Designing a minibinder against a YCII-related domain

The site on this YCII-related domain-containing protein from Caldilineaceae poses a problem of mixed chemistry. Along a helix and a neighbouring strand, acidic and basic side chains lie among hydrophobic ones, so a binder must cover nonpolar surface while accommodating both kinds of charge.

Target sequence: MNGPVFVFFRMRQTEAWYQLSKEEQDTLNANVEKTMVRFGGKMTLLCHSSWSDERWGAFGVVEFPDGESVRQHNIALHELNWFRYIDSETMLGTPFPA

Starting 92-residue binder: SEEEKLKEKYAKLLGEAGEKIKNAKSDEEKEKAFDEFIDALVDFARAMGLSMFNSPMSLEEYLEFVRKALGKDEVNKAYEAVKEFLKERKQQ

Computed backbone of the complex, before any changes:
């Protein structure tokens, strides 16, 4: 993919997340942020949704410069064991043609 | 002050990472140094209360924020090394 790729995600924390200390949670979030920054990601939207959705506590959008960046970021997330602590569903899209 | 000590610490870390990028003899060394630079960049921003999770930020916006906050020559040199590294990565 030769242009920006947008990742729409919705997420919830798992039982494993709640077993982490606050310090461990902060470290994991920092490491995810580092991978996102490393691969050129920009979180353009992040919303609380627990007030209106019983399963999904948050949703958002991350813009990446290309599909390879998304691929590399996803590899890094697996190396962090991110998906043990966070359930997520994602949809990838590209801008409509002008 | 504690803020000034924090700024001196991260200016040094960023400068050292930039020098490692510039002086690296292999792609592996450059990549490791780049990761070190990103780690310091994010750590400093988070220490100042900013994160991707509370503000929309691109890498460029992170760089601009940190450069303005630190205002030091070694940070500017590190930024040039990072820009050159990213240019080389694109050509591969």

All structures and outcomes here are predictions from models, untested by experiment. Each mutant is made from, and compared with, the best design so far, called the template. Mutations are always in the binder, and target residues are identified as such.

Mutant 1. What does Met57Leu do in the binder's loop? Result: Predicted binding is essentially unchanged, and the template stays. Both side chains only graze target Gly41 and Lys42, which may be why the exchange matters little, although binder Pro56 gains contact with target Met43.

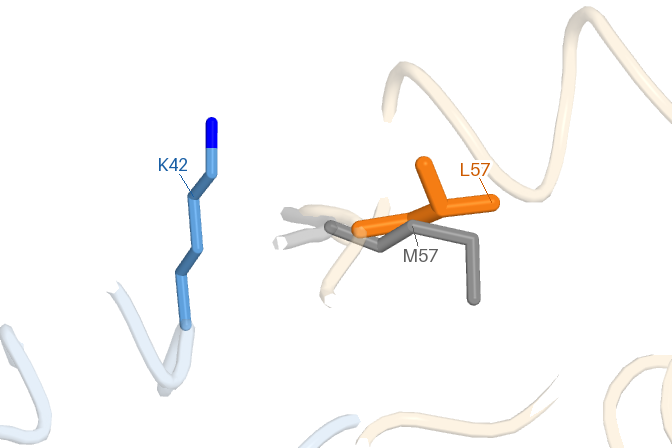
Met57Leu beside target Lys42, with the old side chain gray, the new one orange and target residues blue. Throughout, dashed lines are the polar contacts of just the one model drawn; a bond that most other predictions lack is treated as absent in the text.

Mutant 2. How do Ile38Arg and Arg46Gln fare in helix 2? Result: The pair is predicted to be strongly deleterious and is dropped. The mutant cannot be placed reliably on the target. In the template, Ile38 lies against target Lys34, Val37 and Arg38, where another positive charge could be repelled, and Arg46 forms a salt bridge with target Glu33 that glutamine cannot make. Either change could be responsible.

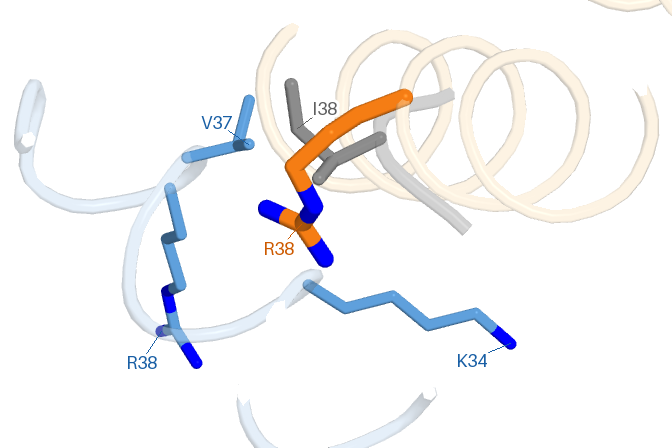
Ile38Arg with target Lys34, Val37 and Arg38.

Mutant 3. What happens with Ile38Leu? Result: Predicted binding is reduced, so isoleucine stays. Leucine keeps contact with target Arg38 but loses target Lys34 and Val37. The two side chains are isomers, which suggests that shape matters here as well as hydrophobicity.

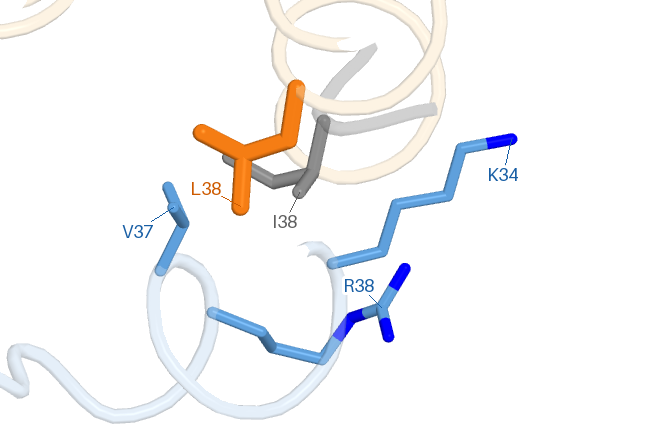
Ile38Leu with target Lys34, Val37 and Arg38.

Mutant 4. What follows from Ile38Gln with Val42Asn? Result: Predicted binding is greatly reduced, and neither is kept. No dependable binding arrangement emerges. Binder Ile38 and Val42 normally cover target Val37 and the adjacent Lys34, and polar amides probably suit this nonpolar patch poorly.

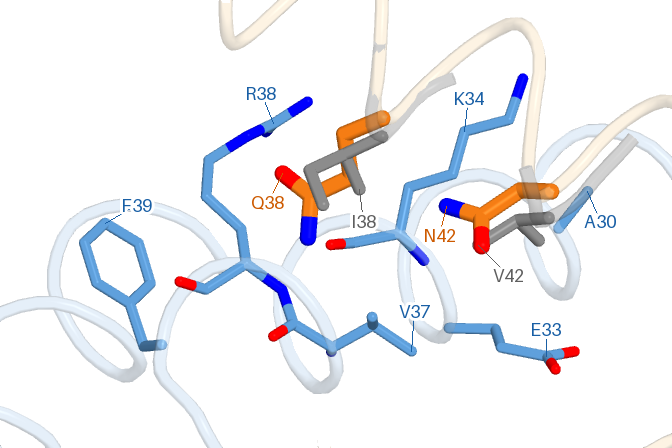
Val42Asn and Ile38Gln, laid onto the template's pose, near target Glu33, Lys34, Val37 and Arg38.

Mutant 5. What is the effect of Asp39Phe with Pro56Glu? Result: The combination is predicted to be deleterious and is set aside. Phe39, in helix 2, still touches target Lys34 but lacks the aspartate's salt bridge to target Arg38, which now pairs with binder Glu31 and has the like-charged binder Arg89 nearby. In the loop, proline's faint contacts give way to a glutamate that rests on target Thr44 and pairs with target Lys42. That new salt bridge does not secure an overall gain.

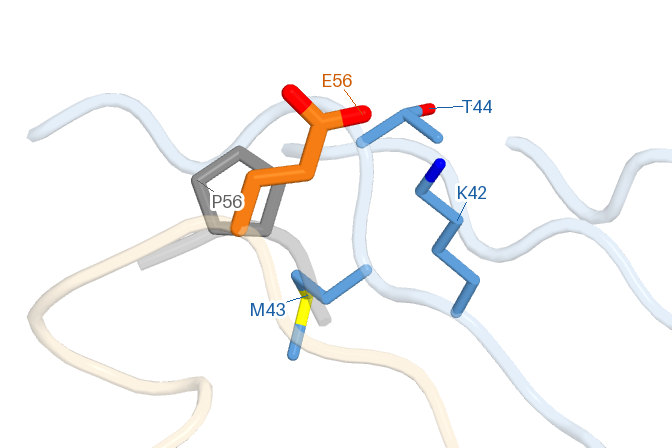
Pro56Glu with target Lys42, Met43 and Thr44.

Mutant 6. How does the binder respond to Phe34Met and Tyr62Phe? Result: Predicted binding is reduced, leaving the template in place. Met34, in helix 2, loses the phenylalanine's light touch on target Arg38. In helix 3, removing the hydroxyl of Tyr62 removes a hydrogen bond to target Glu33, and the ring's contact with target Val37 also goes. Binder Phe53 gains contact with that glutamate. The tyrosine seems the larger loss, but it is not tested alone.

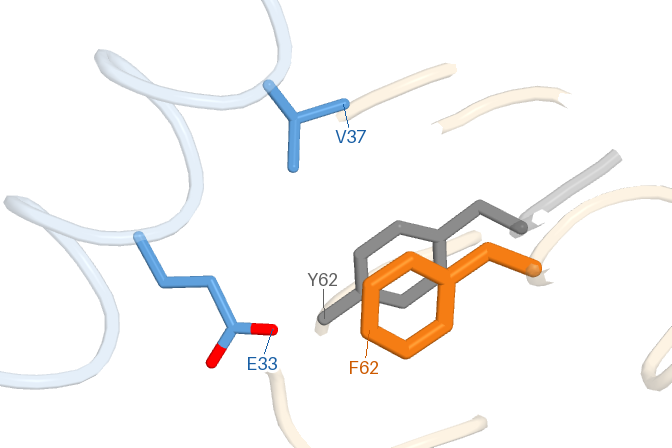
Tyr62Phe with target Glu33 and Val37.

Mutant 7. What does Asp35Asn do in helix 2? Result: It is predicted to be about neutral and is not adopted. Asparagine still lies against target Arg38, without the salt bridge. This charge appears dispensable, perhaps because binder Asp39 pairs with the same arginine in the template.

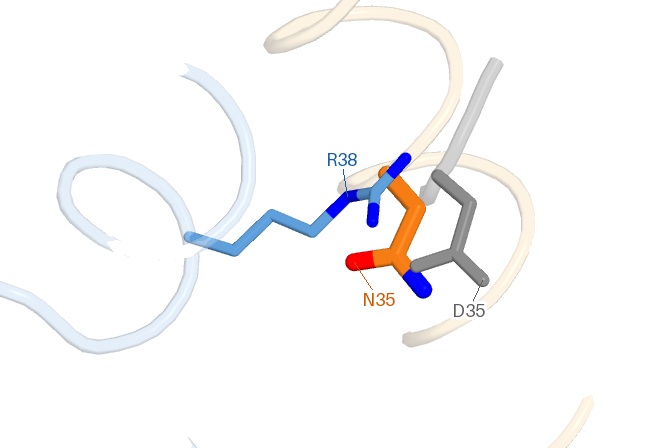
Asp35Asn with target Arg38.

Mutant 8. What comes of Val42Asn with Pro56Ile? Result: The pair is predicted to be highly deleterious and is discarded. The model finds no convincing placement. Val42 normally nestles against target Glu33, Lys34 and Val37, whereas Pro56 only skims the target strand. Val42Asn is shared with mutant 4, making it the likelier cause, though losing proline could also disturb the loop.

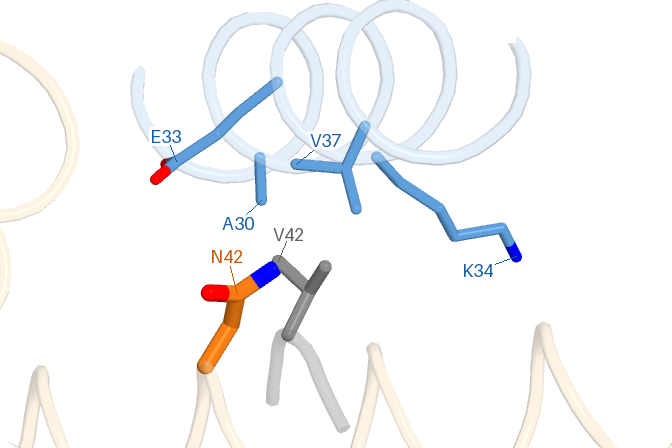
Val42Asn with target Ala30, Glu33, Lys34 and Val37.

Mutant 9. How does Asp39Phe fare alone? Result: Predicted binding is improved, and this becomes the template. As in mutant 5, the ring lies on target Lys34, while target Arg38 loses Asp39 and has binder Glu31 as a partner and Arg89 nearby. Covering the lysine's hydrocarbon stem may help, though the contacts do not clearly explain the gain. The comparison points to Pro56Glu as the liability in mutant 5.

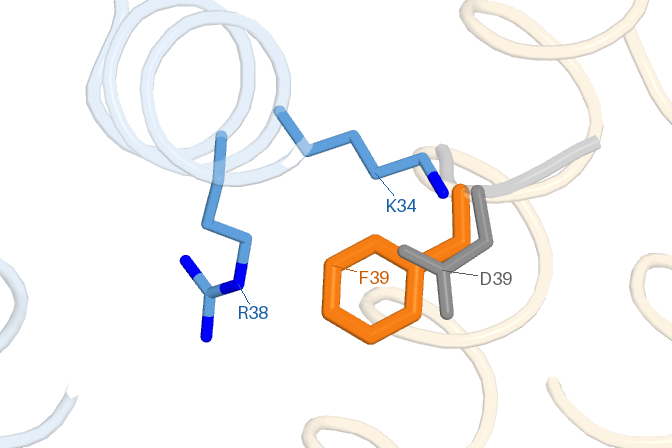
Asp39Phe with target Lys34 and Arg38.

Mutant 10. What do Phe39Ile and Ser51Lys do together? Result: Predicted binding is sharply reduced, so both are dropped. Isoleucine preserves contact with target Lys34. In the loop, Ser51 only brushes target Glu33, whereas lysine forms a salt bridge with target Asp26, and binder Phe53 gains contact with target Met43. These contacts do not account for the loss.

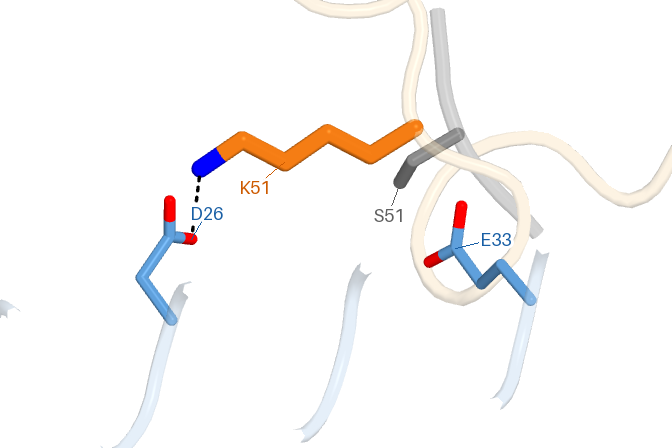
Ser51Lys with target Asp26 and Glu33.

Mutant 11. What is the effect of Ser58Gly with Leu59Arg? Result: The pair is predicted to be beneficial, and both enter the template. Arg59, at the start of helix 3, keeps leucine's contact with target Val37 and adds hydrogen bonds to the backbone of target Val37 and Arg38. Carbonyls at the end of a helix are natural partners for arginine. Gly58 has less contact with target Lys42 than serine does, but may let the loop settle: binder Pro56 now meets target Thr44. The two contributions are not separated here.

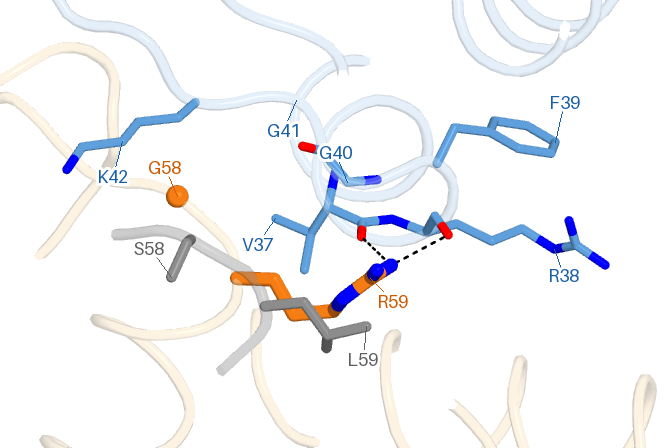
Leu59Arg and Ser58Gly with target Val37, Arg38, Gly41 and Lys42.

Mutant 12. How do Met52Phe and Tyr62Phe fare? Result: Predicted binding is greatly reduced, and the template is retained. In the loop, Phe52 keeps methionine's contacts with target Glu33, Met36 and Met43 and extends to target Val37, Gly41 and Lys42. However, Phe62 loses the hydrogen bond to target Glu33, binder Val42 leaves that same residue, and binder Phe53 leaves target Leu46. The rigid ring at 52 may displace its neighbours, compounding the missing hydroxyl.

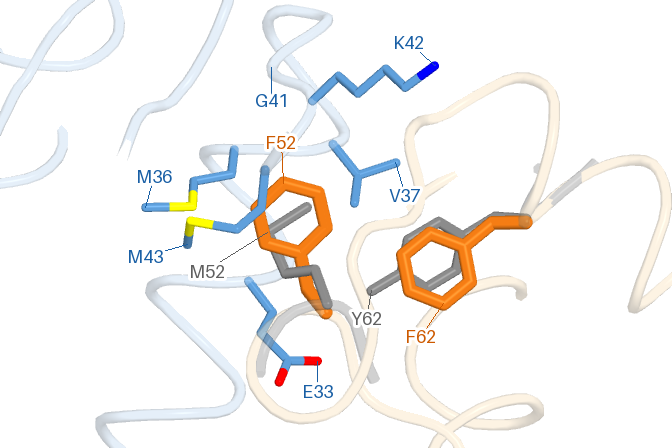
Met52Phe and Tyr62Phe with target Glu33, Met36, Val37 and Met43.

Mutant 13. What happens with Asp35Trp and Ser51Val? Result: They are predicted to be strongly deleterious and are not kept. The mutant's position on the target is uncertain. Since asparagine is tolerated at binder position 35, the lost salt bridge to target Arg38 is an unlikely explanation by itself. Tryptophan's bulk, or a nonpolar valine beside target Glu33, could be responsible.

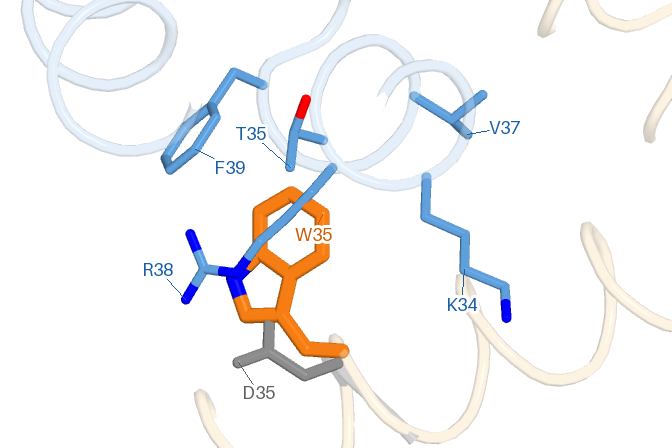
Asp35Trp, laid onto the template's pose, near target Lys34, Val37 and Arg38.

Mutant 14. What follows from Phe39Asp with Glu61Asp? Result: Predicted binding is improved, giving a new template. Asp39 restores the salt bridge to target Arg38 and still touches target Lys34. In helix 3, the shorter Asp61 gives up glutamate's salt bridge to target Lys42. Because the opposite exchange at 39 helps in mutant 9, either the preference there depends on the surrounding sequence or Asp61 brings a benefit that its contacts do not reveal.

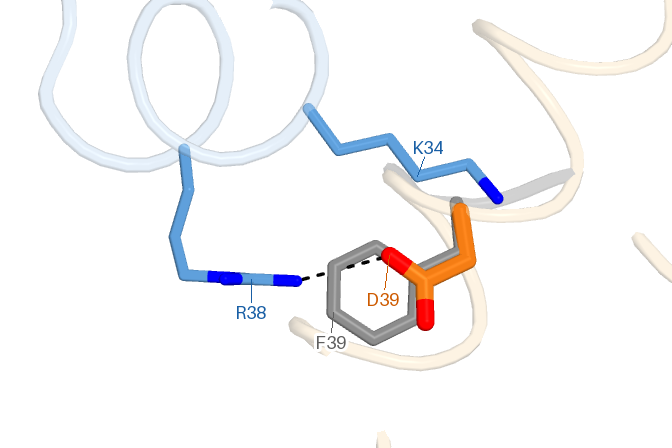
Phe39Asp with target Lys34 and Arg38.

Mutant 15. What does Arg59Lys do? Result: It is predicted to be deleterious, so arginine stays. Lysine retains the charge and the contact with target Val37, but loses the hydrogen bonds to the backbone of target Val37 and Arg38. The reach and geometry of the guanidinium group appear to matter.

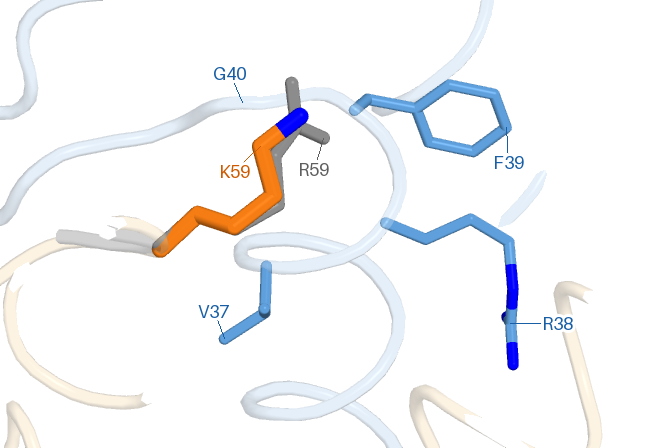
Arg59Lys with target Val37, Arg38, Phe39 and Gly40.

Mutant 16. How does the binder respond to Arg46Ser and Tyr62Trp? Result: Predicted binding is severely reduced, and neither is adopted. Arg46 pairs with target Glu33, covers target Ala30 and hydrogen-bonds to the backbone of target Asp26; serine makes no lasting contact. Trp62 keeps target Val37 but loses target Glu33. Binder Ser51 also loses its hydrogen bond to that glutamate, and binder Met57 its backbone hydrogen bond to target Met43. Stripping the glutamate of partners plausibly explains much of the decline.

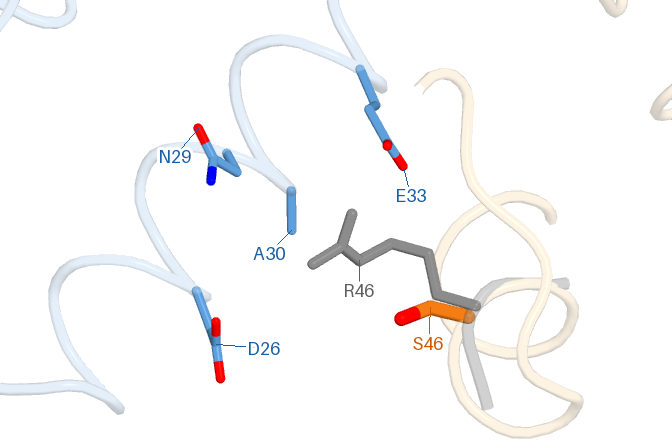
Arg46Ser with target Asp26, Asn29, Ala30 and Glu33.

Mutant 17. What comes of Asp35Ile with Phe53Ile? Result: Predicted binding is reduced, and the template stands. Ile35 touches target Arg38 without a salt bridge, and binder Asp39 loses its own bridge to that arginine. In the loop, the smaller Ile53 keeps target Asn29 and Leu46 but no longer reaches target Glu33, Met36 or Met43. Binder Arg46 and Ser51 also lose contacts with the glutamate. Either mutation may contribute.

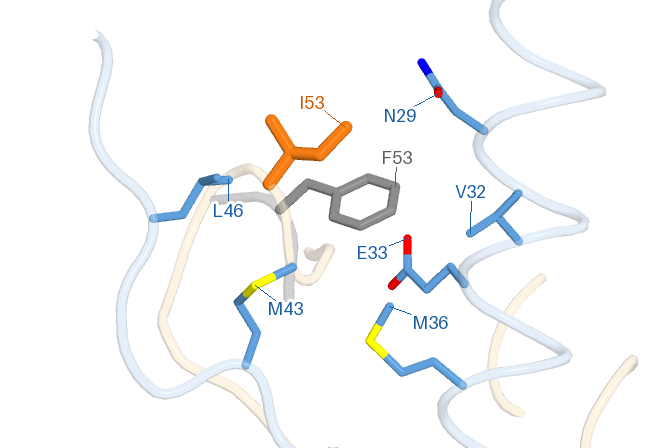
Phe53Ile with target Asn29, Glu33, Met36, Met43 and Leu46.

The best design overall is mutant 14, which differs from the start by Ser58Gly, Leu59Arg and Glu61Asp. Its predicted binding is greatly improved over the starting binder's, and its interface is modelled with confidence.

Final sequence: SEEEKLKEKYAKLLGEAGEKIKNAKSDEEKEKAFDEFIDALVDFARAMGLSMFNSPMGREDYLEFVRKALGKDEVNKAYEAVKEFLKERKQQ

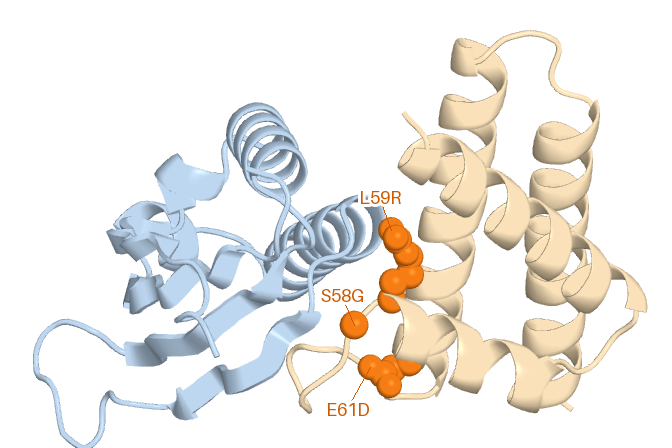
The final complex, with the target pale blue, the binder pale orange and side chains that differ from the start as orange spheres.

For this target, the predictions favor branched hydrophobic side chains around target Val37, namely binder Ile38 and Val42, and an arginine at binder position 59 to reach the backbone at the helix end. They also favor surrounding target Glu33 with hydrogen-bond donors from binder Arg46, Ser51 and Tyr62, while binder Met52 and Phe53 cover target Met36 and Met43. Support for Ile38 and Arg59 comes from single mutations; the rest is inferred from paired ones. Near target Arg38 there is more latitude, with aspartate or asparagine tolerated at binder position 35, and aspartate or phenylalanine at 39 depending on context. The predictions argue against polar residues on the valine patch, losing the tyrosine hydroxyl, bulkier side chains at binder positions 35 and 52, and counting on added salt bridges from the loop.